Mutating a nanobody against a bacterial ArsR-type protein

Target, a bacterial HTH arsR-type domain-containing protein: MSDKLLESQAAVFKALGHPSRLLMVKALAGGERCVCELRTLVGADMSTVSKHLTVLKNAGVVEADRRGNNIYYRLVLTCLSGVFTCLDADSRCPGVQRPGKCSCS

Starting binder, a 115-residue nanobody: QVQLQESGGGLVQAGGSLRLSCAVSGITISNYWLYWYRQAPGKQRELVAIILDSGRTNYADSAKGRFTISRDNTKNTVYLQMDNLKPEDTAVYYCNALRYILNYWGQGTQVTVSS

The site is mostly helical. Binder Trp33 in CDR1 lies against target Leu23, Lys26, Ala27 and Leu41, while CDR2 meets target Thr40 to Val42. In CDR3, Tyr100 reaches target Phe84, Thr85 and Asp88, and the framework makes polar contacts with target Arg33, Glu37 and Arg39. Numbering runs sequentially along each chain, without an antibody scheme. Every structure and binding effect described here is computed rather than measured.

Trial 1. The mutation modeled is N31D, and it appears to impair binding relative to the starting design. Asn31 in CDR1 only grazes target Arg92, whereas Asp31 forms a salt bridge with it, and binder Gln44 gains a hydrogen bond to target Tyr72. These added contacts do not explain the decline.

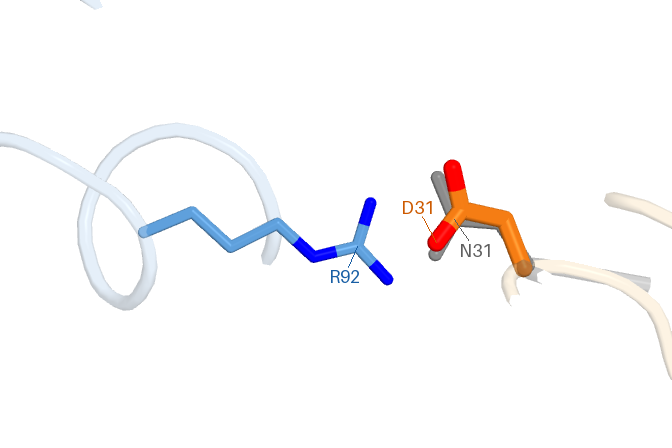
N31D beside target Arg92, with the old side chain gray, the new one orange and the target blue. Throughout, dashed lines are the polar contacts of just the one model drawn; the text follows the consensus of the predictions, so the two can differ.

Trial 2. Applied together, N58V and I101L are predicted to be roughly neutral for binding. In CDR2, Val58 still rests on target Thr40 but cannot keep the asparagine's hydrogen bond to the Leu41 backbone, and binder Arg56 loses its bond to target Val42. In CDR3, Leu101 settles closer to target Ala29 and Ser81, which may offset those losses.

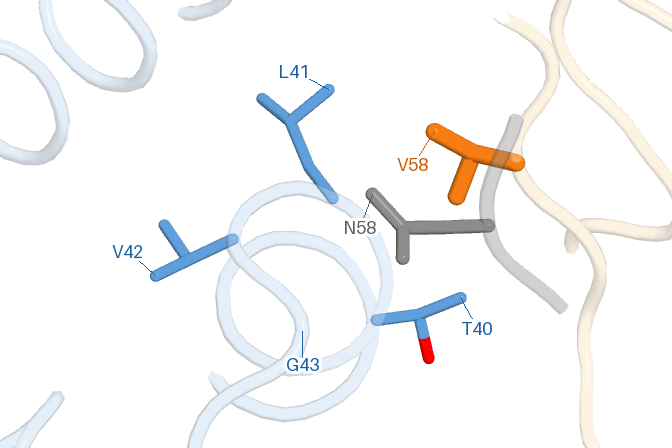
N58V with target Thr40, Leu41, Val42 and Gly43.

Trial 3. Predicted binding after N58R is stronger. Where Asn58 reaches only target Thr40 and Leu41, Arg58 lies along Thr40, Leu41 and Gly43 and hydrogen-bonds to the Leu41 and Val42 backbones. Its longer reach seems to outweigh the loss of binder Arg56's bond to target Val42. This design becomes the current lead.

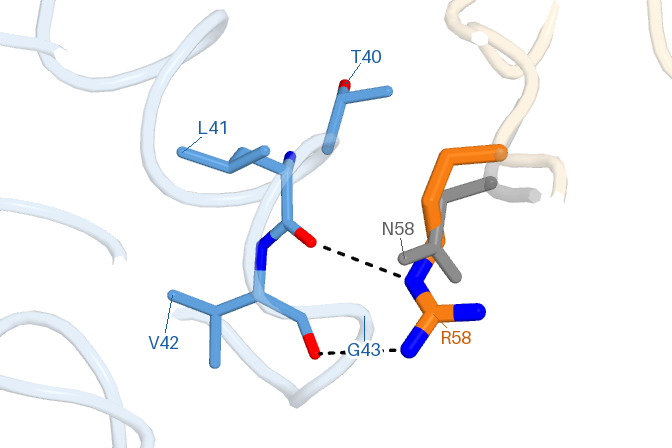
N58R with target Thr40, Leu41, Val42 and Gly43.

Trial 4. In this model, I50F appears to leave the binder worse at binding than the current lead. Both CDR2 side chains contact target Leu41, but with phenylalanine, binder Trp33 loses that residue and binder Arg58 loses its bond to it. Although other contacts form, the ring may crowd its neighbors.

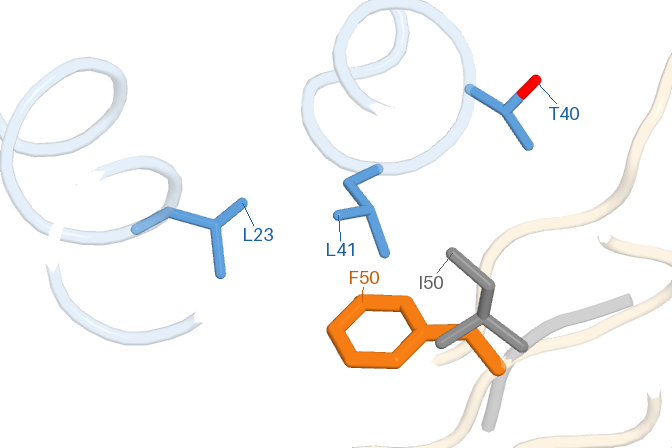
I50F with target Leu23, Thr40 and Leu41.

Trial 5. Modeled here is Y100L, and it appears to enhance binding. Leu100 gives up the tyrosine's contacts with target Asp88, keeps Phe84, Thr85 and the backbone hydrogen bond with Gly30, and adds contact with Lys26. A branched aliphatic group may fit this patch better than a phenol. Y100L joins N58R in the current lead.

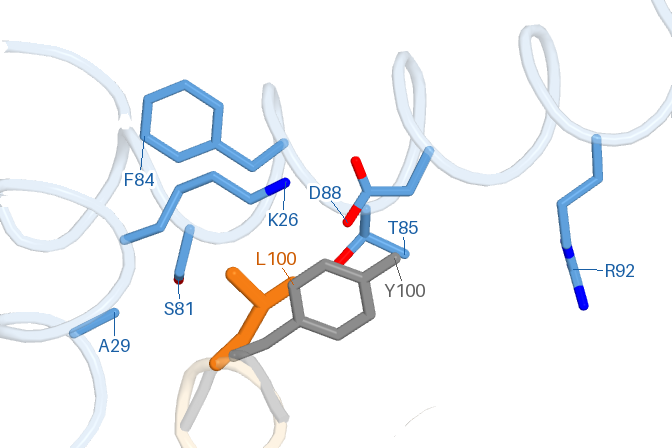
Y100L with target Lys26, Phe84, Thr85 and Asp88.

Trial 6. The pair I50T and L100V is predicted to be detrimental to binding. Thr50 hardly reaches target Leu41, and Val100 keeps target Phe84 but exchanges Lys26 and Thr85 for Ser81. Target Leu41 also loses its contact with binder Trp33 and its bond to binder Arg58. Both mutations remove nonpolar bulk, and either could be responsible.

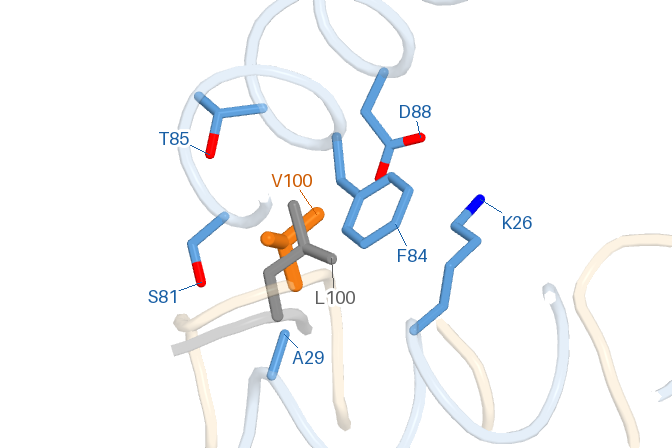
L100V with target Lys26, Ser81, Phe84 and Thr85.

Trial 7. Computed binding after R58N and I101D is weaker. Asn58 retains the bond to the target Leu41 backbone but none of the arginine's packing. Asp101 remains as peripheral as isoleucine, while binder Leu100 loses target Lys26. The shorter residue 58 is a plausible cause, given trial 3, though this pair does not isolate it.

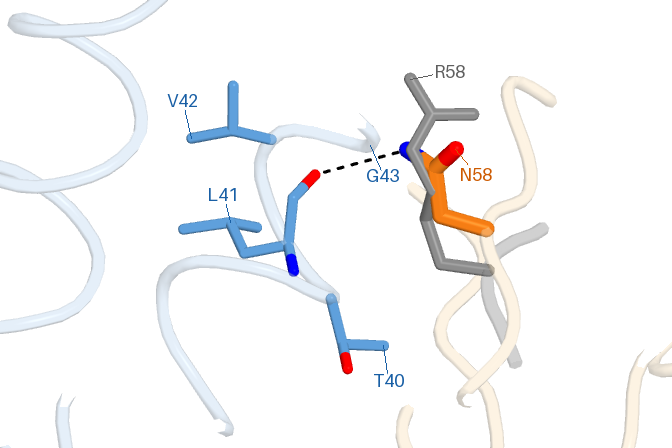
R58N with target Thr40, Leu41, Val42 and Gly43.

Trial 8. In this model, I50Q appears to leave the binder far worse at binding. Ile50 rests on target Leu41, but the glutamine variant cannot be placed reliably on the target, so its contacts are unknown. A polar amide is probably a poor partner for that leucine.

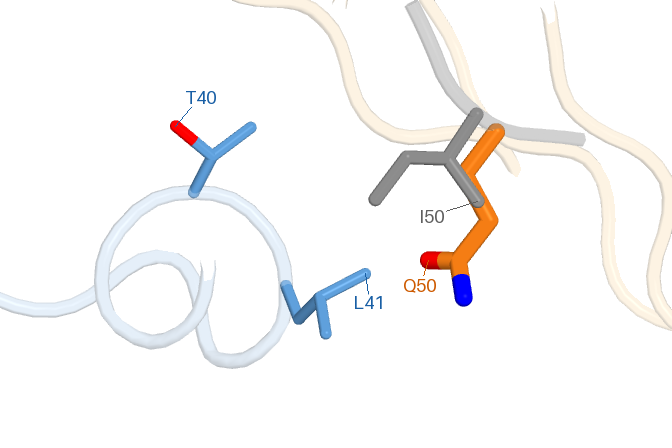
I50Q with target Thr40 and Leu41.

Trial 9. This trial models L100K, which appears to impair binding. Lys100 retains only target Thr85, losing Lys26, Phe84 and the backbone bond with Gly30. Its charge may be unwelcome beside an aromatic ring and another lysine.

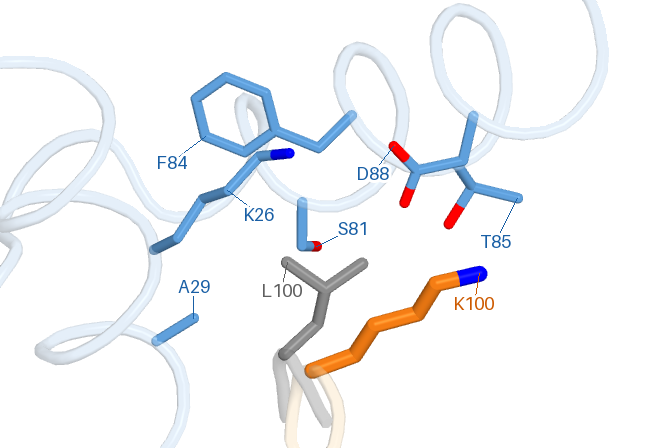
L100K with target Lys26, Phe84 and Thr85.

Trial 10. Applied to the current lead, I101H is predicted to be about neutral. Like isoleucine, His101 only skims target Ala29 and Gly30, which may explain the tolerance. Binder Leu100 loses contact with target Lys26 at no evident cost. The mutation is not kept.

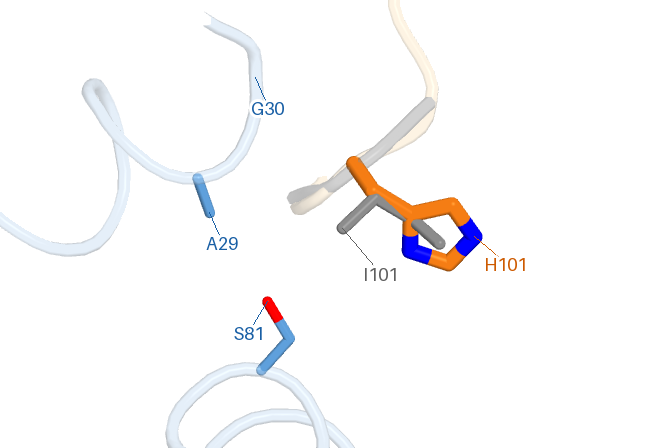
I101H with target Ala29, Gly30 and Ser81.

Trial 11. Predicted binding after L52Q is about the same. This CDR2 position trades a glancing contact with target Leu41 for one with Leu23. Binder Arg56 takes over from Arg58 in bonding to the target Leu41 and Val42 backbones, apparently an even exchange. The current lead stands.

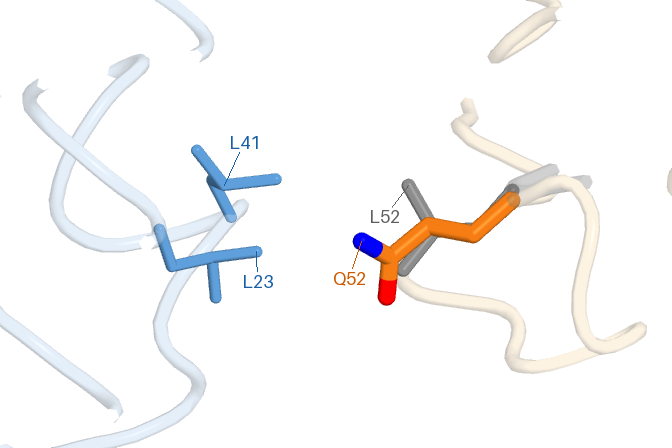
L52Q with target Leu23 and Leu41.

Trial 12. As modeled, N31D with I101F appears to leave the binder worse at binding. Asp31 forms no salt bridge with target Arg92 this time, and Phe101 stays at the fringe of target Ala29 and Gly30. The result echoes trial 1, but the contacts offer no explanation.

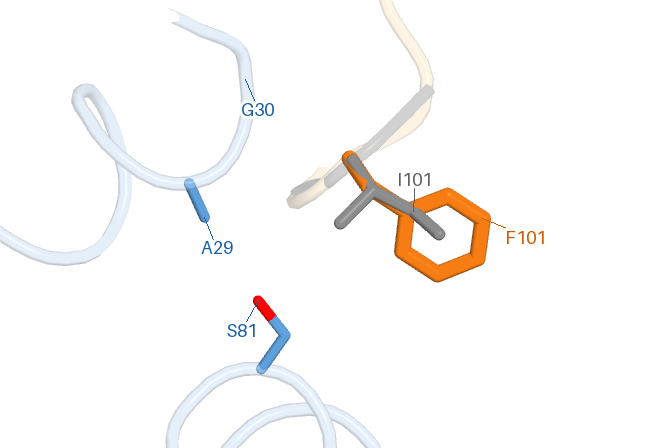
I101F with target Ala29, Gly30 and Ser81.

Trial 13. The mutation modeled is W33Y, and it appears to impair binding severely. Binder Trp33 spans target Leu23, Lys26, Ala27 and Leu41, whereas tyrosine holds only Leu23. A single ring seems too small to cover this largely nonpolar surface, and a new contact between binder Ile50 and target Thr40 does not compensate.

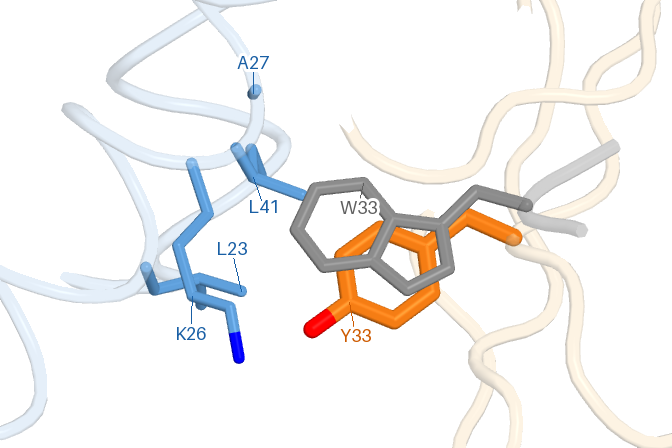
W33Y with target Leu23, Lys26, Ala27 and Leu41.

Trial 14. Together, L52I and Y59W are predicted to be detrimental to binding. Before and after, these CDR2 residues make only marginal contact with target Leu41 and Thr40, respectively. The contacts leave the decline unexplained.

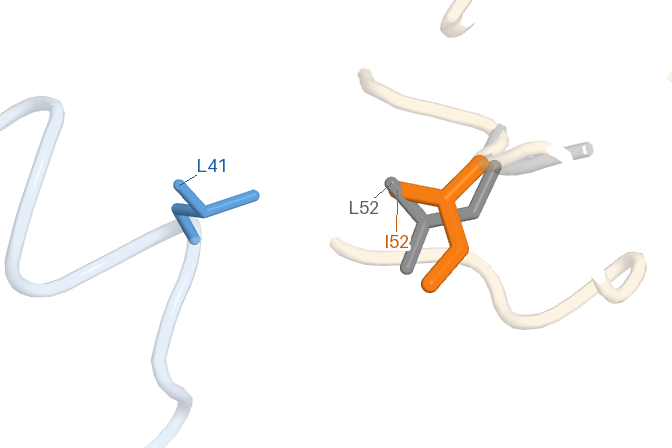
L52I with target Leu41.

Trial 15. Binding after R58N and L100G is expected to be weaker. Asn58 and Gly100 keep hydrogen bonds to the backbones of target Leu41 and Gly30, respectively, but both positions lose their packing, and binder Trp33 parts from target Leu41. The surviving bonds seem unable to replace side-chain contact.

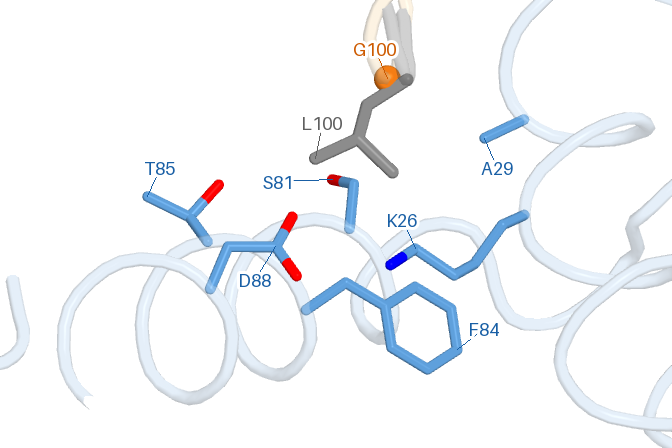
L100G with target Lys26, Phe84 and Thr85.

Trial 16. In this model, R58K appears to leave binding essentially no better or worse. Lys58 loses target Val42 and Gly43 but still lies along Thr40 and Leu41 and bonds to the Leu41 backbone. A long, positive hydrogen-bond donor seems sufficient. The current lead keeps Arg58.

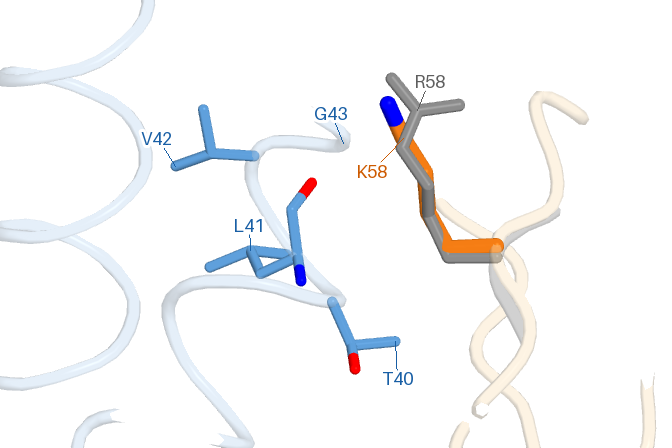
R58K with target Thr40, Leu41, Val42 and Gly43.

Trial 17. Modeled here are L98Q and I101D, and they appear to enhance binding. In CDR3, Gln98 preserves the leucine's contact with target Ala27 and Gly30 and adds hydrogen bonds to target Arg33 and the Lys26 and Ala27 backbones. Binder Tyr35 gains contact with target Arg33, while binder Arg58 loses its bond to target Val42. Asp101 stays peripheral, so the new amide is a plausible explanation, although L98Q is untested alone. Both mutations enter the current lead.

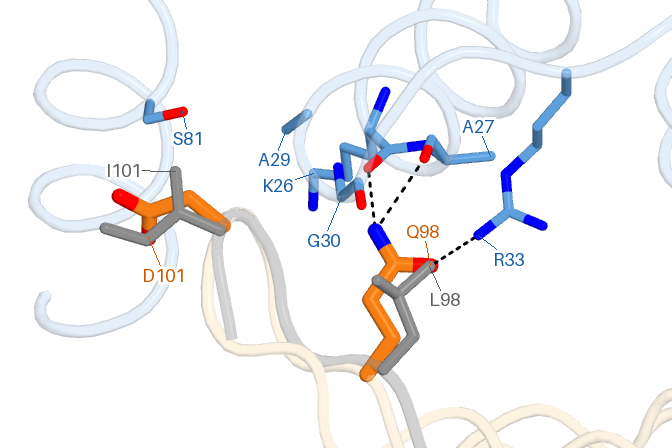
L98Q and I101D with target Lys26, Ala27, Gly30, Arg33 and Ser81.

The best design overall carries N58R, L98Q, Y100L and I101D. It is predicted to bind far better than the starting nanobody, and its interface is modeled with confidence.

Final sequence: QVQLQESGGGLVQAGGSLRLSCAVSGITISNYWLYWYRQAPGKQRELVAIILDSGRTRYADSAKGRFTISRDNTKNTVYLQMDNLKPEDTAVYYCNAQRLDLNYWGQGTQVTVSS

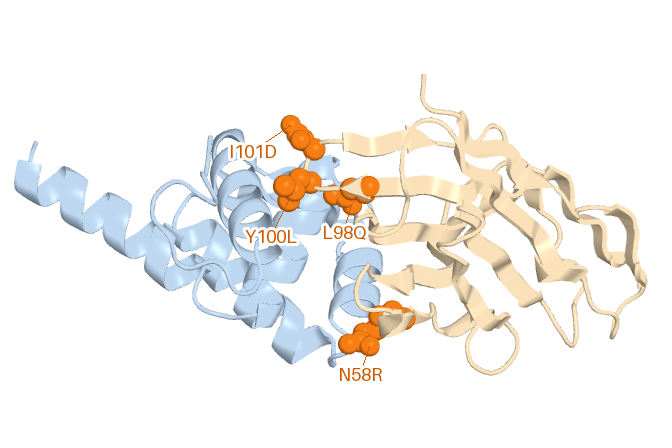
The final complex, with the target pale blue, the binder pale orange and the mutated side chains as orange spheres.

Against this target, the predictions favor a nonpolar center bordered by hydrogen bonds to the target backbone. Binder Trp33 covers target Leu23, Lys26, Ala27 and Leu41, binder Ile50 also rests on that Leu41, and binder Leu100 fits against target Phe84 and Thr85. Binder position 58 favors arginine or lysine lying along target Thr40 and Leu41. Glutamine at binder position 98, tested only alongside Asp101, combines packing with hydrogen bonding. In the framework, Tyr37 keeps its bonds to target Arg33 and Glu37, and Asp61 its salt bridge to target Arg39, though neither position is varied.

The predictions weigh most heavily against tyrosine at binder position 33 and glutamine at 50. They also disfavor phenylalanine at 50, lysine at 100, aspartate at 31, and the paired mutations that shrink residues 50, 58 or 100. Positions 52 and 101 lie at the rim and tolerate some polar substitutions, with no predicted gain from those alone.